Designing a nanobody against a Pseudomonadota RNA methyltransferase

The surface this nanobody covers on its target, an RNA methyltransferase from Pseudomonadota, is formed by two helical stretches and the loops beside them, where aromatic side chains lie among charged ones. All structures and binding outcomes here are computed predictions, not measurements.

Target sequence: MATYRDIQTYVKERYGIVAQSGWIAHVKELNGLPIKSLRKTTRLKQCPQQWRGAIEEAMRHFGWLG

Starting nanobody: QLQLQESGPGLVKPSETLSLTCTVSGGSISEPGYAWGWIRQPPGKGLEWIGDIFYFGGTLYNPSLENRVTISVDTSKNQFSLKLSSVTAADTAVYYCARATYSAGGRRSEDVRGQGTLVTVSS

The predicted pose of the binder on its target:
């Protein structure tokens, strides 16, 4: 199963940026994916709107989204 | 063959908004992994990157221009556009649309460029 690091590597290779793990958690929440827990600071690291689509593309590549 | 064609007015008055459209043929803006960008070259000067847009709507802008620039994409028309507000004579340039990629480390590499269109800012 793909990990947050797999998402980060995909985005870095295609778009040149390093997605923070909090951004990935935020995009999971926006798409209704399971979130086992939210750290107190996860919500404070919301994904910038301009990069949400890149993370969603990575999620589709790994089968998290359809 | 992927082709990019700029269109829009060649003459714009000072203080008004410069507006250009790039029409993409022979390929699709919806293809992941590409940036769709605008660059310009003022007379006698080097190329200046203006900004990029991705198919999902995310944008990157040159910090020196970001207060005046909006780039938009319409994937259904296979077009993207540039609006540059509050123009002055310093904005006179040949404007190009381009396809680019970003590598790890954030390096931009351009692989297709349109022929360019001269936009003159003048009374």
């Amino acid at each position: 199963m793909a990990t947050y690091r797999d998402i980060q590597t995909y985005v870095k290779e295609r778009y040149g940026i390093v997605a923070q793990s909090g951004w990935i958690a935020h995009v999971k929440e926006l798409n209704g994916l399971p979130i086992k827990s939210l750290r107190k600071t996860t919500r404070l690291k919301q994904c910038p709107q301009q990069w949400r689509g890149a993370i969603e593309e990575a999620m589709r590549h790994f089968g998290w989204l359809g | 063959q992927l082709q990019l064609q700029e269109s829009g007015p060649g003459l714009v008055k000072p203080s008004e908004t410069l507006s250009l459209t790039c029409t993409v043929s022979g390929g699709s803006i919806s293809e992941p992994g590409y940036a769709w960008g605008w660059i310009r070259q003022p007379p006698g000067k080097g190329l200046e990157w203006i900004g990029d847009i991705f198919y999902f709507g995310g944008t990157l802008y040159n910090p020196s221009l970001e207060n005046r620039v909006t780039i938009s994409v319409d994937t259904s028309k296979n077009q993207f556009s540039l609006k540059l507000s509050s123009v002055t004579a310093a904005d006179t340039a040949v404007y190009y649309c381009a396809r680019a990629t970003y590598s790890a480390g954030g390096r931009r590499s351009e692989d297709v460029r349109g022929q360019g269109t001269l936009v003159t800012v003048s009374s």

Numbering runs sequentially along each chain, without an antibody scheme. The starting nanobody is the first lead, and each design is built from the current lead and compared with it.

What happens when the binder takes G33->D/Y102->H, in CDR1 and CDR3? The design scores below the current lead and is set aside. D33 keeps glycine's backbone hydrogen bond to target Y15 and adds packing and a salt bridge with target R14, but brings its negative charge near target E57. H102 only grazes the target, whereas tyrosine rested against Y15. Either repulsion or lost packing could be responsible.

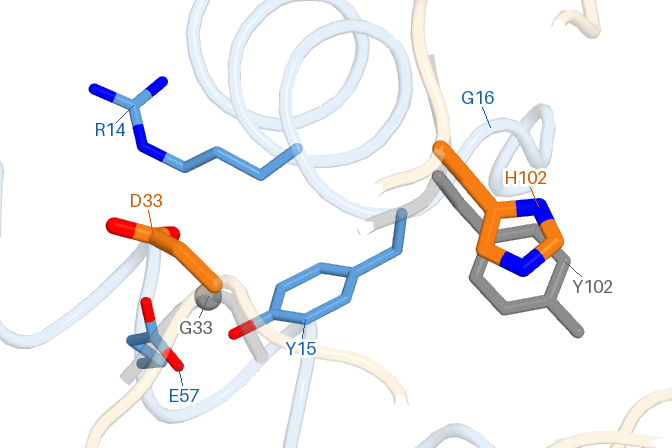
G33->D with target R14, Y15, G16 and E57, showing the old side chain in gray, the new in orange and the target's residues in blue. Throughout, dashed lines are the polar contacts of just the one model drawn; the discussion ignores those that don't recur across predictions.

Does E110->V, in CDR3, make a difference? The prediction is essentially unchanged, so E110 stays. Neither the acidic nor the hydrophobic side chain makes a lasting target contact, which probably explains the indifference.

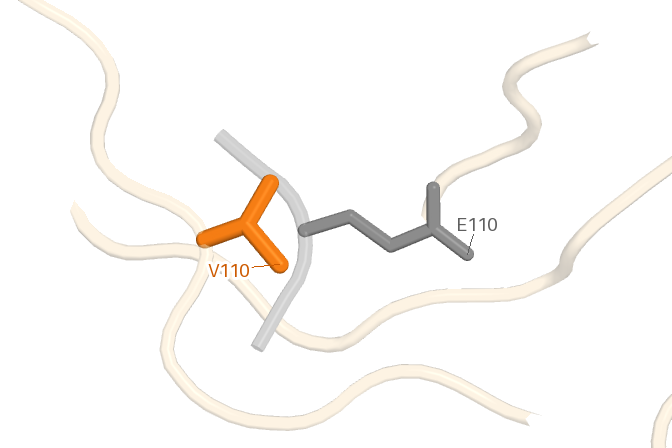
E110->V, with no target residue close enough to be drawn.

How does Y55->A fare in CDR2? It brings a large predicted loss. Tyrosine donates a hydrogen bond to target E57, and with alanine the nanobody cannot be placed reliably on the target. A methyl group offers neither the hydroxyl nor the ring, and either may matter.

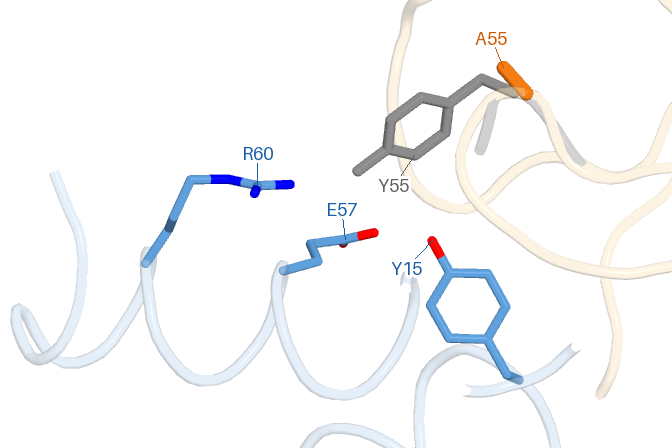
Y55->A laid onto the earlier pose, with target Y15, E57 and R60.

What about the larger ring of F54->W, also in CDR2? This design scores far below the current lead. Phenylalanine nestles against target Y15 and W51, while the tryptophan variant has no dependable binding geometry. The double ring may be too bulky for this spot.

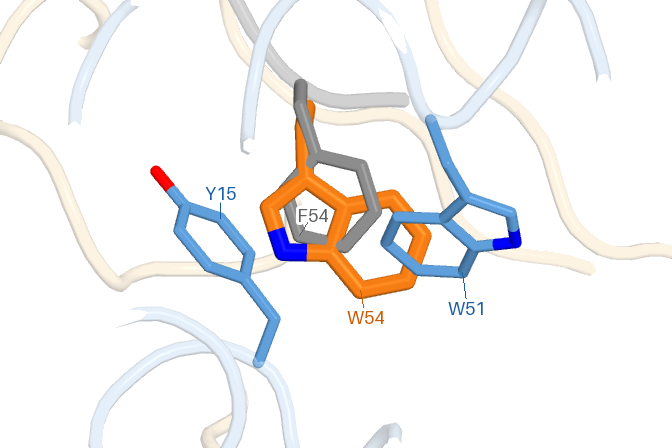
F54->W beside target Y15 and W51.

What follows from F56->Y/G105->L, in CDR2 and CDR3? The predicted loss is large. Binder F56 lies against target Y15, G53 and A54, and binder G105 just brushes target K12. With both mutated, the nanobody's placement is uncertain. Each mutation adds bulk, but this pair cannot separate their effects.

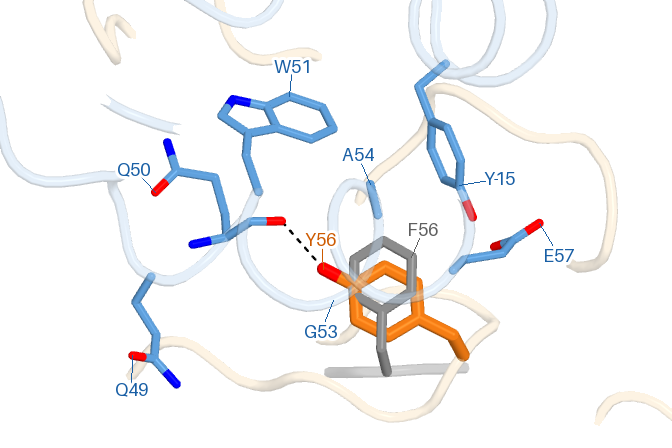
F56->Y with target residues including Y15, G53 and A54.

And F54->Y/A104->V, in the same two loops? The pair gives a predicted gain and becomes the current lead. Y54 preserves the aromatic packing against target Y15 and W51. V104 settles against target K12, where alanine had only skimmed target E13, while binder Y102 loses its packing against Y15. Valine may suit the hydrocarbon stretch of the lysine, though neither mutation can be credited alone.

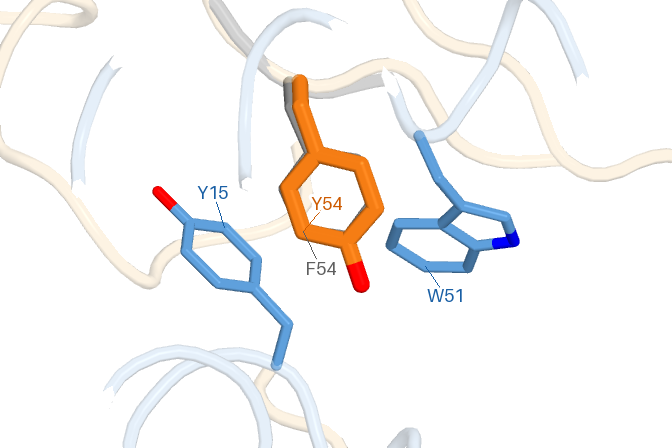
F54->Y beside target Y15 and W51.

How does the small, polar side chain of Y54->T compare? It scores far below the current lead. The ring that met target Y15 and W51 is gone, and no convincing bound arrangement emerges. Threonine is probably too short to cover those two aromatics.

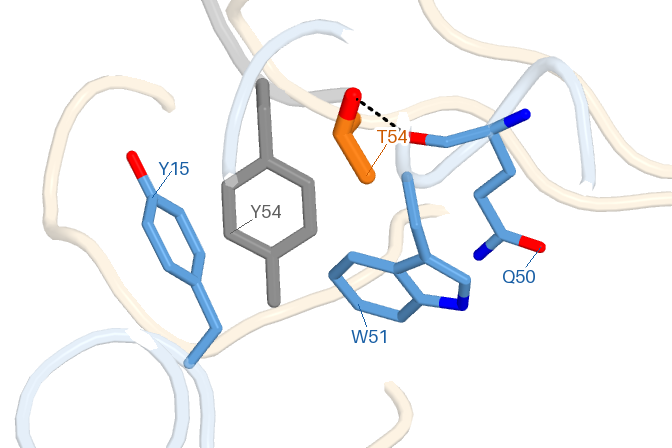
Y54->T with target Y15, Q50 and W51.

What does removing a CDR3 hydroxyl through Y102->F do? It causes a large predicted loss. Tyrosine now makes only glancing contact with target Y15 and G16, and phenylalanine actually packs against G16. These contacts do not explain the result.

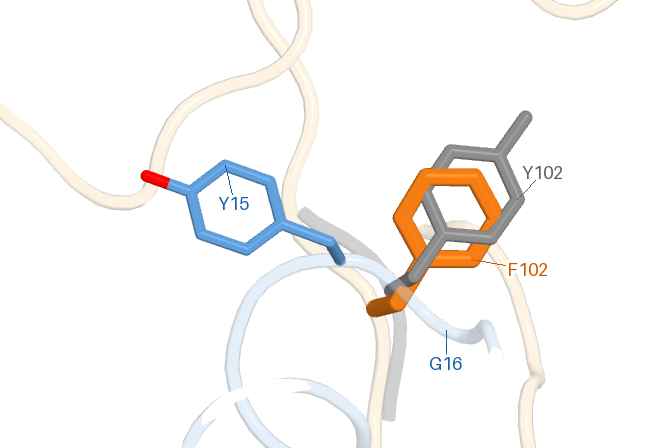
Y102->F with target Y15 and G16, the old binder laid onto the new pose.

Back in CDR2, what comes of the hydrophobic substitution Y54->V? The design falls far below the current lead. Packing against target Y15 and W51 gives way to an unreliable placement. Together with the threonine and tryptophan results, this suggests that hydrophobicity alone is insufficient and that a single six-membered ring fits best.

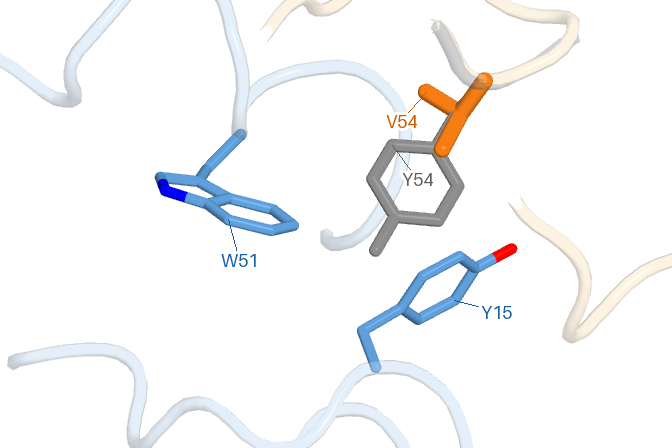
Y54->V laid onto the earlier pose, with target Y15 and W51.

What if F56->E puts a charge into CDR2? A large predicted loss follows. Phenylalanine covers target Y15, G53 and A54, but the glutamate variant finds no clear position. A ring and two small helical residues make a largely nonpolar patch, probably a poor place to bury a carboxylate.

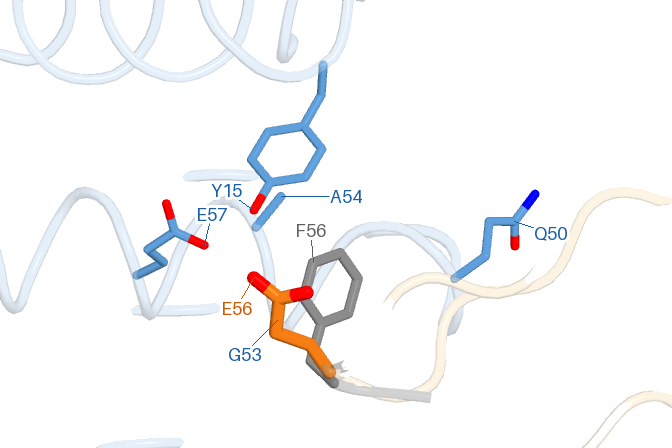
F56->E laid onto the earlier pose, with target residues including Y15, G53 and A54.

Where does P32->S, in CDR1, land? It scores above the current lead and is carried forward. Proline simply leans on target E57, whereas serine forms a hydrogen bond with it. Proline has no hydrogen bond donor, so serine is plausibly the better partner for an acid.

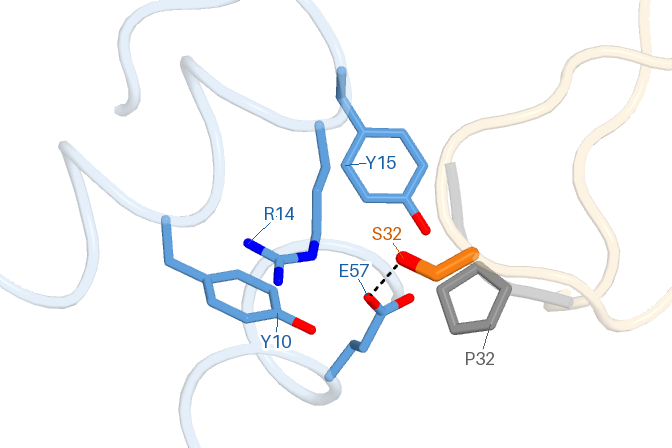
P32->S with target Y10, R14, Y15 and E57.

What is the effect of L60->R in the binder's CDR2? The result is a predicted gain, and this design takes over as the current lead. Like leucine, arginine lies against target W51, but it also hydrogen bonds to the backbone of target Y15. Binder T59 gains a backbone hydrogen bond to target Q50 as well. Arginine's long stem seems to preserve the packing while its polar tip reaches a new partner.

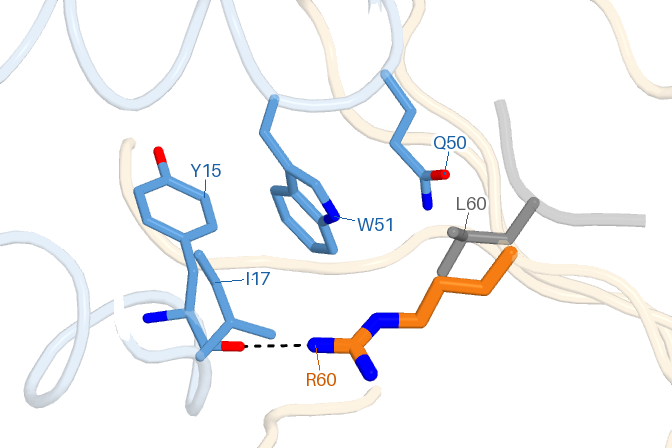
Binder L60->R with target Y15, I17, Q50 and W51.

Does the extra methyl of S103->T matter in CDR3? The design scores about level with the current lead, which keeps S103. Serine grazes target G16, and threonine grazes target K12 and G16. Such marginal contacts seem to contribute little.

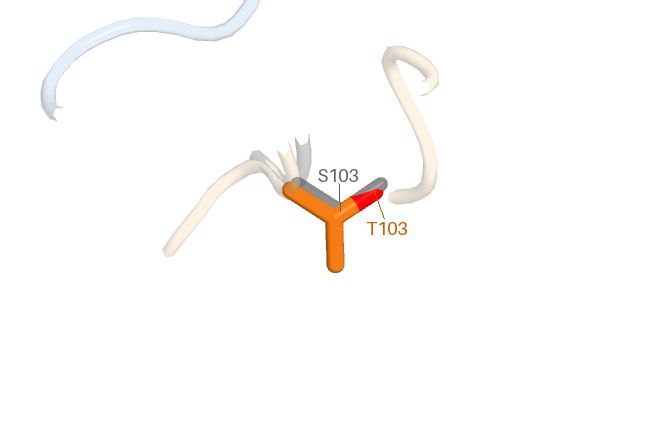
S103->T, with no target residue close enough to be drawn.

How does F56->Y behave as a single mutation? It scores far below the current lead. Phenylalanine's fit against target Y15, G53 and A54 is replaced by a doubtful placement. One added hydroxyl is therefore enough for a large predicted loss in this background, perhaps through crowding or burial without a partner. It could also account for the earlier paired result, leaving the effect of G105->L unknown.

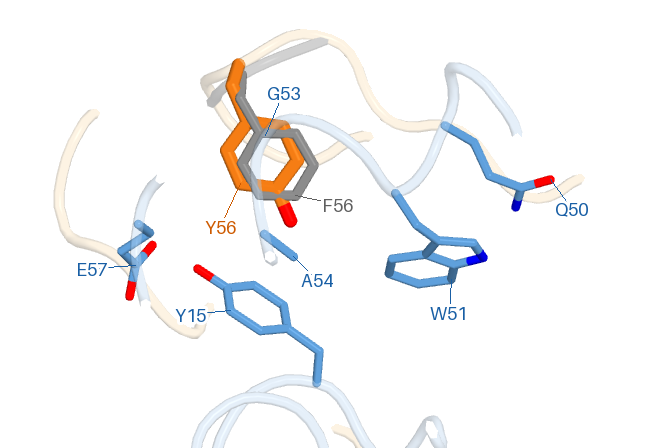
F56->Y laid onto the earlier pose, with target residues including Y15, G53 and A54.

What happens with Y55->R/G106->L, in CDR2 and CDR3? The pair produces a large predicted loss. In the current lead, Y55 rests against target E57 and hydrogen bonds to both E57 and target R60, while binder G106 scarcely meets target G16. The variant cannot be positioned with confidence. Arginine might suit E57 yet be repelled by target R60, and replacing a flexible glycine might also disturb CDR3.

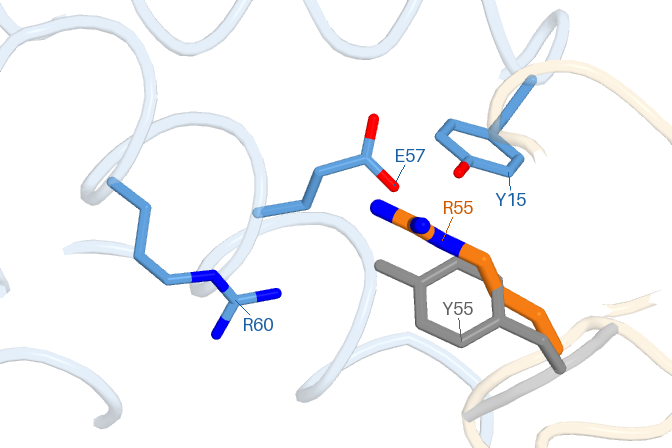
Y55->R laid onto the earlier pose, with target Y15, E57 and R60.

What does reversing a charge with binder R60->D do? The design scores far below the current lead. The hydrogen bond to the target Y15 backbone and the packing against target W51 disappear, leaving only a faint contact with target Q50. Binder T59 also loses its bond to Q50. Aspartate is likely too short, and its charged side chain cannot donate a hydrogen bond to a backbone carbonyl.

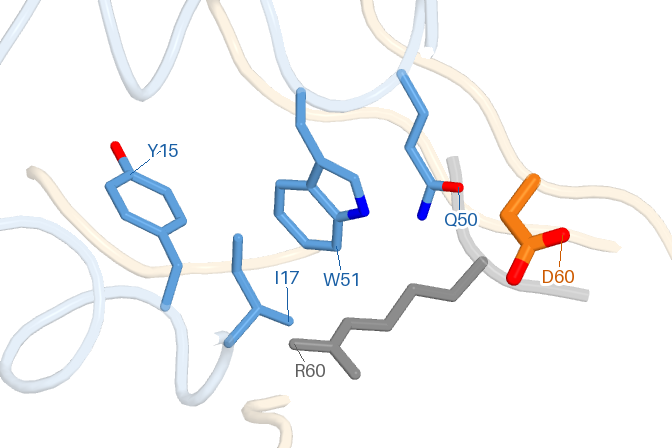
Binder R60->D with target Y15, I17, Q50 and W51.

The best design overall carries P32->S/F54->Y/L60->R/A104->V. It scores far above the starting nanobody, and its interface is predicted with confidence.

Final sequence: QLQLQESGPGLVKPSETLSLTCTVSGGSISESGYAWGWIRQPPGKGLEWIGDIYYFGGTRYNPSLENRVTISVDTSKNQFSLKLSSVTAADTAVYYCARATYSVGGRRSEDVRGQGTLVTVSS

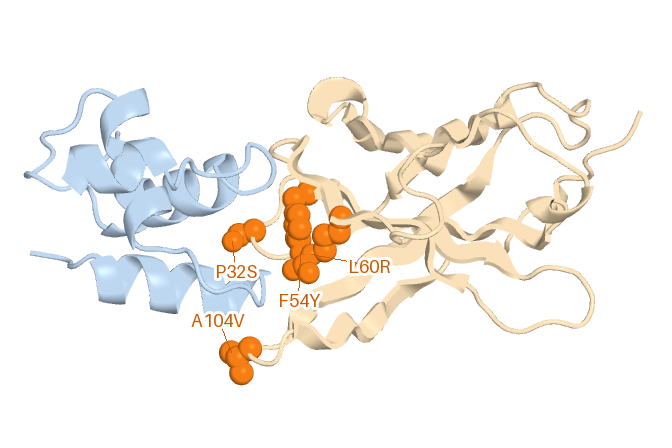
The whole final complex, with the target in pale blue, the binder in pale orange and side chains that differ from the start as orange spheres.

Against this target, the predictions favor an interface carried mainly by CDR2. Binder position 54 calls for a single aromatic ring, tyrosine or phenylalanine, against target Y15 and W51. Position 55 favors tyrosine, bonding to target E57 and R60, and position 56 favors phenylalanine over target Y15, G53 and A54. Arginine at binder position 60 combines packing with a hydrogen bond to the target backbone, alongside the bond from binder T59 to target Q50.

Around this core, binder S32 hydrogen bonds to target R14 and E57 in the final model, binder G33 makes a backbone bond to target Y15, and binder V104 meets target K12. The predictions also favor keeping binder Y102, despite its sparse contacts. In the binder, they argue against small side chains or tryptophan at 54, alanine at 55, a hydroxyl or negative charge at 56, and aspartate at 60.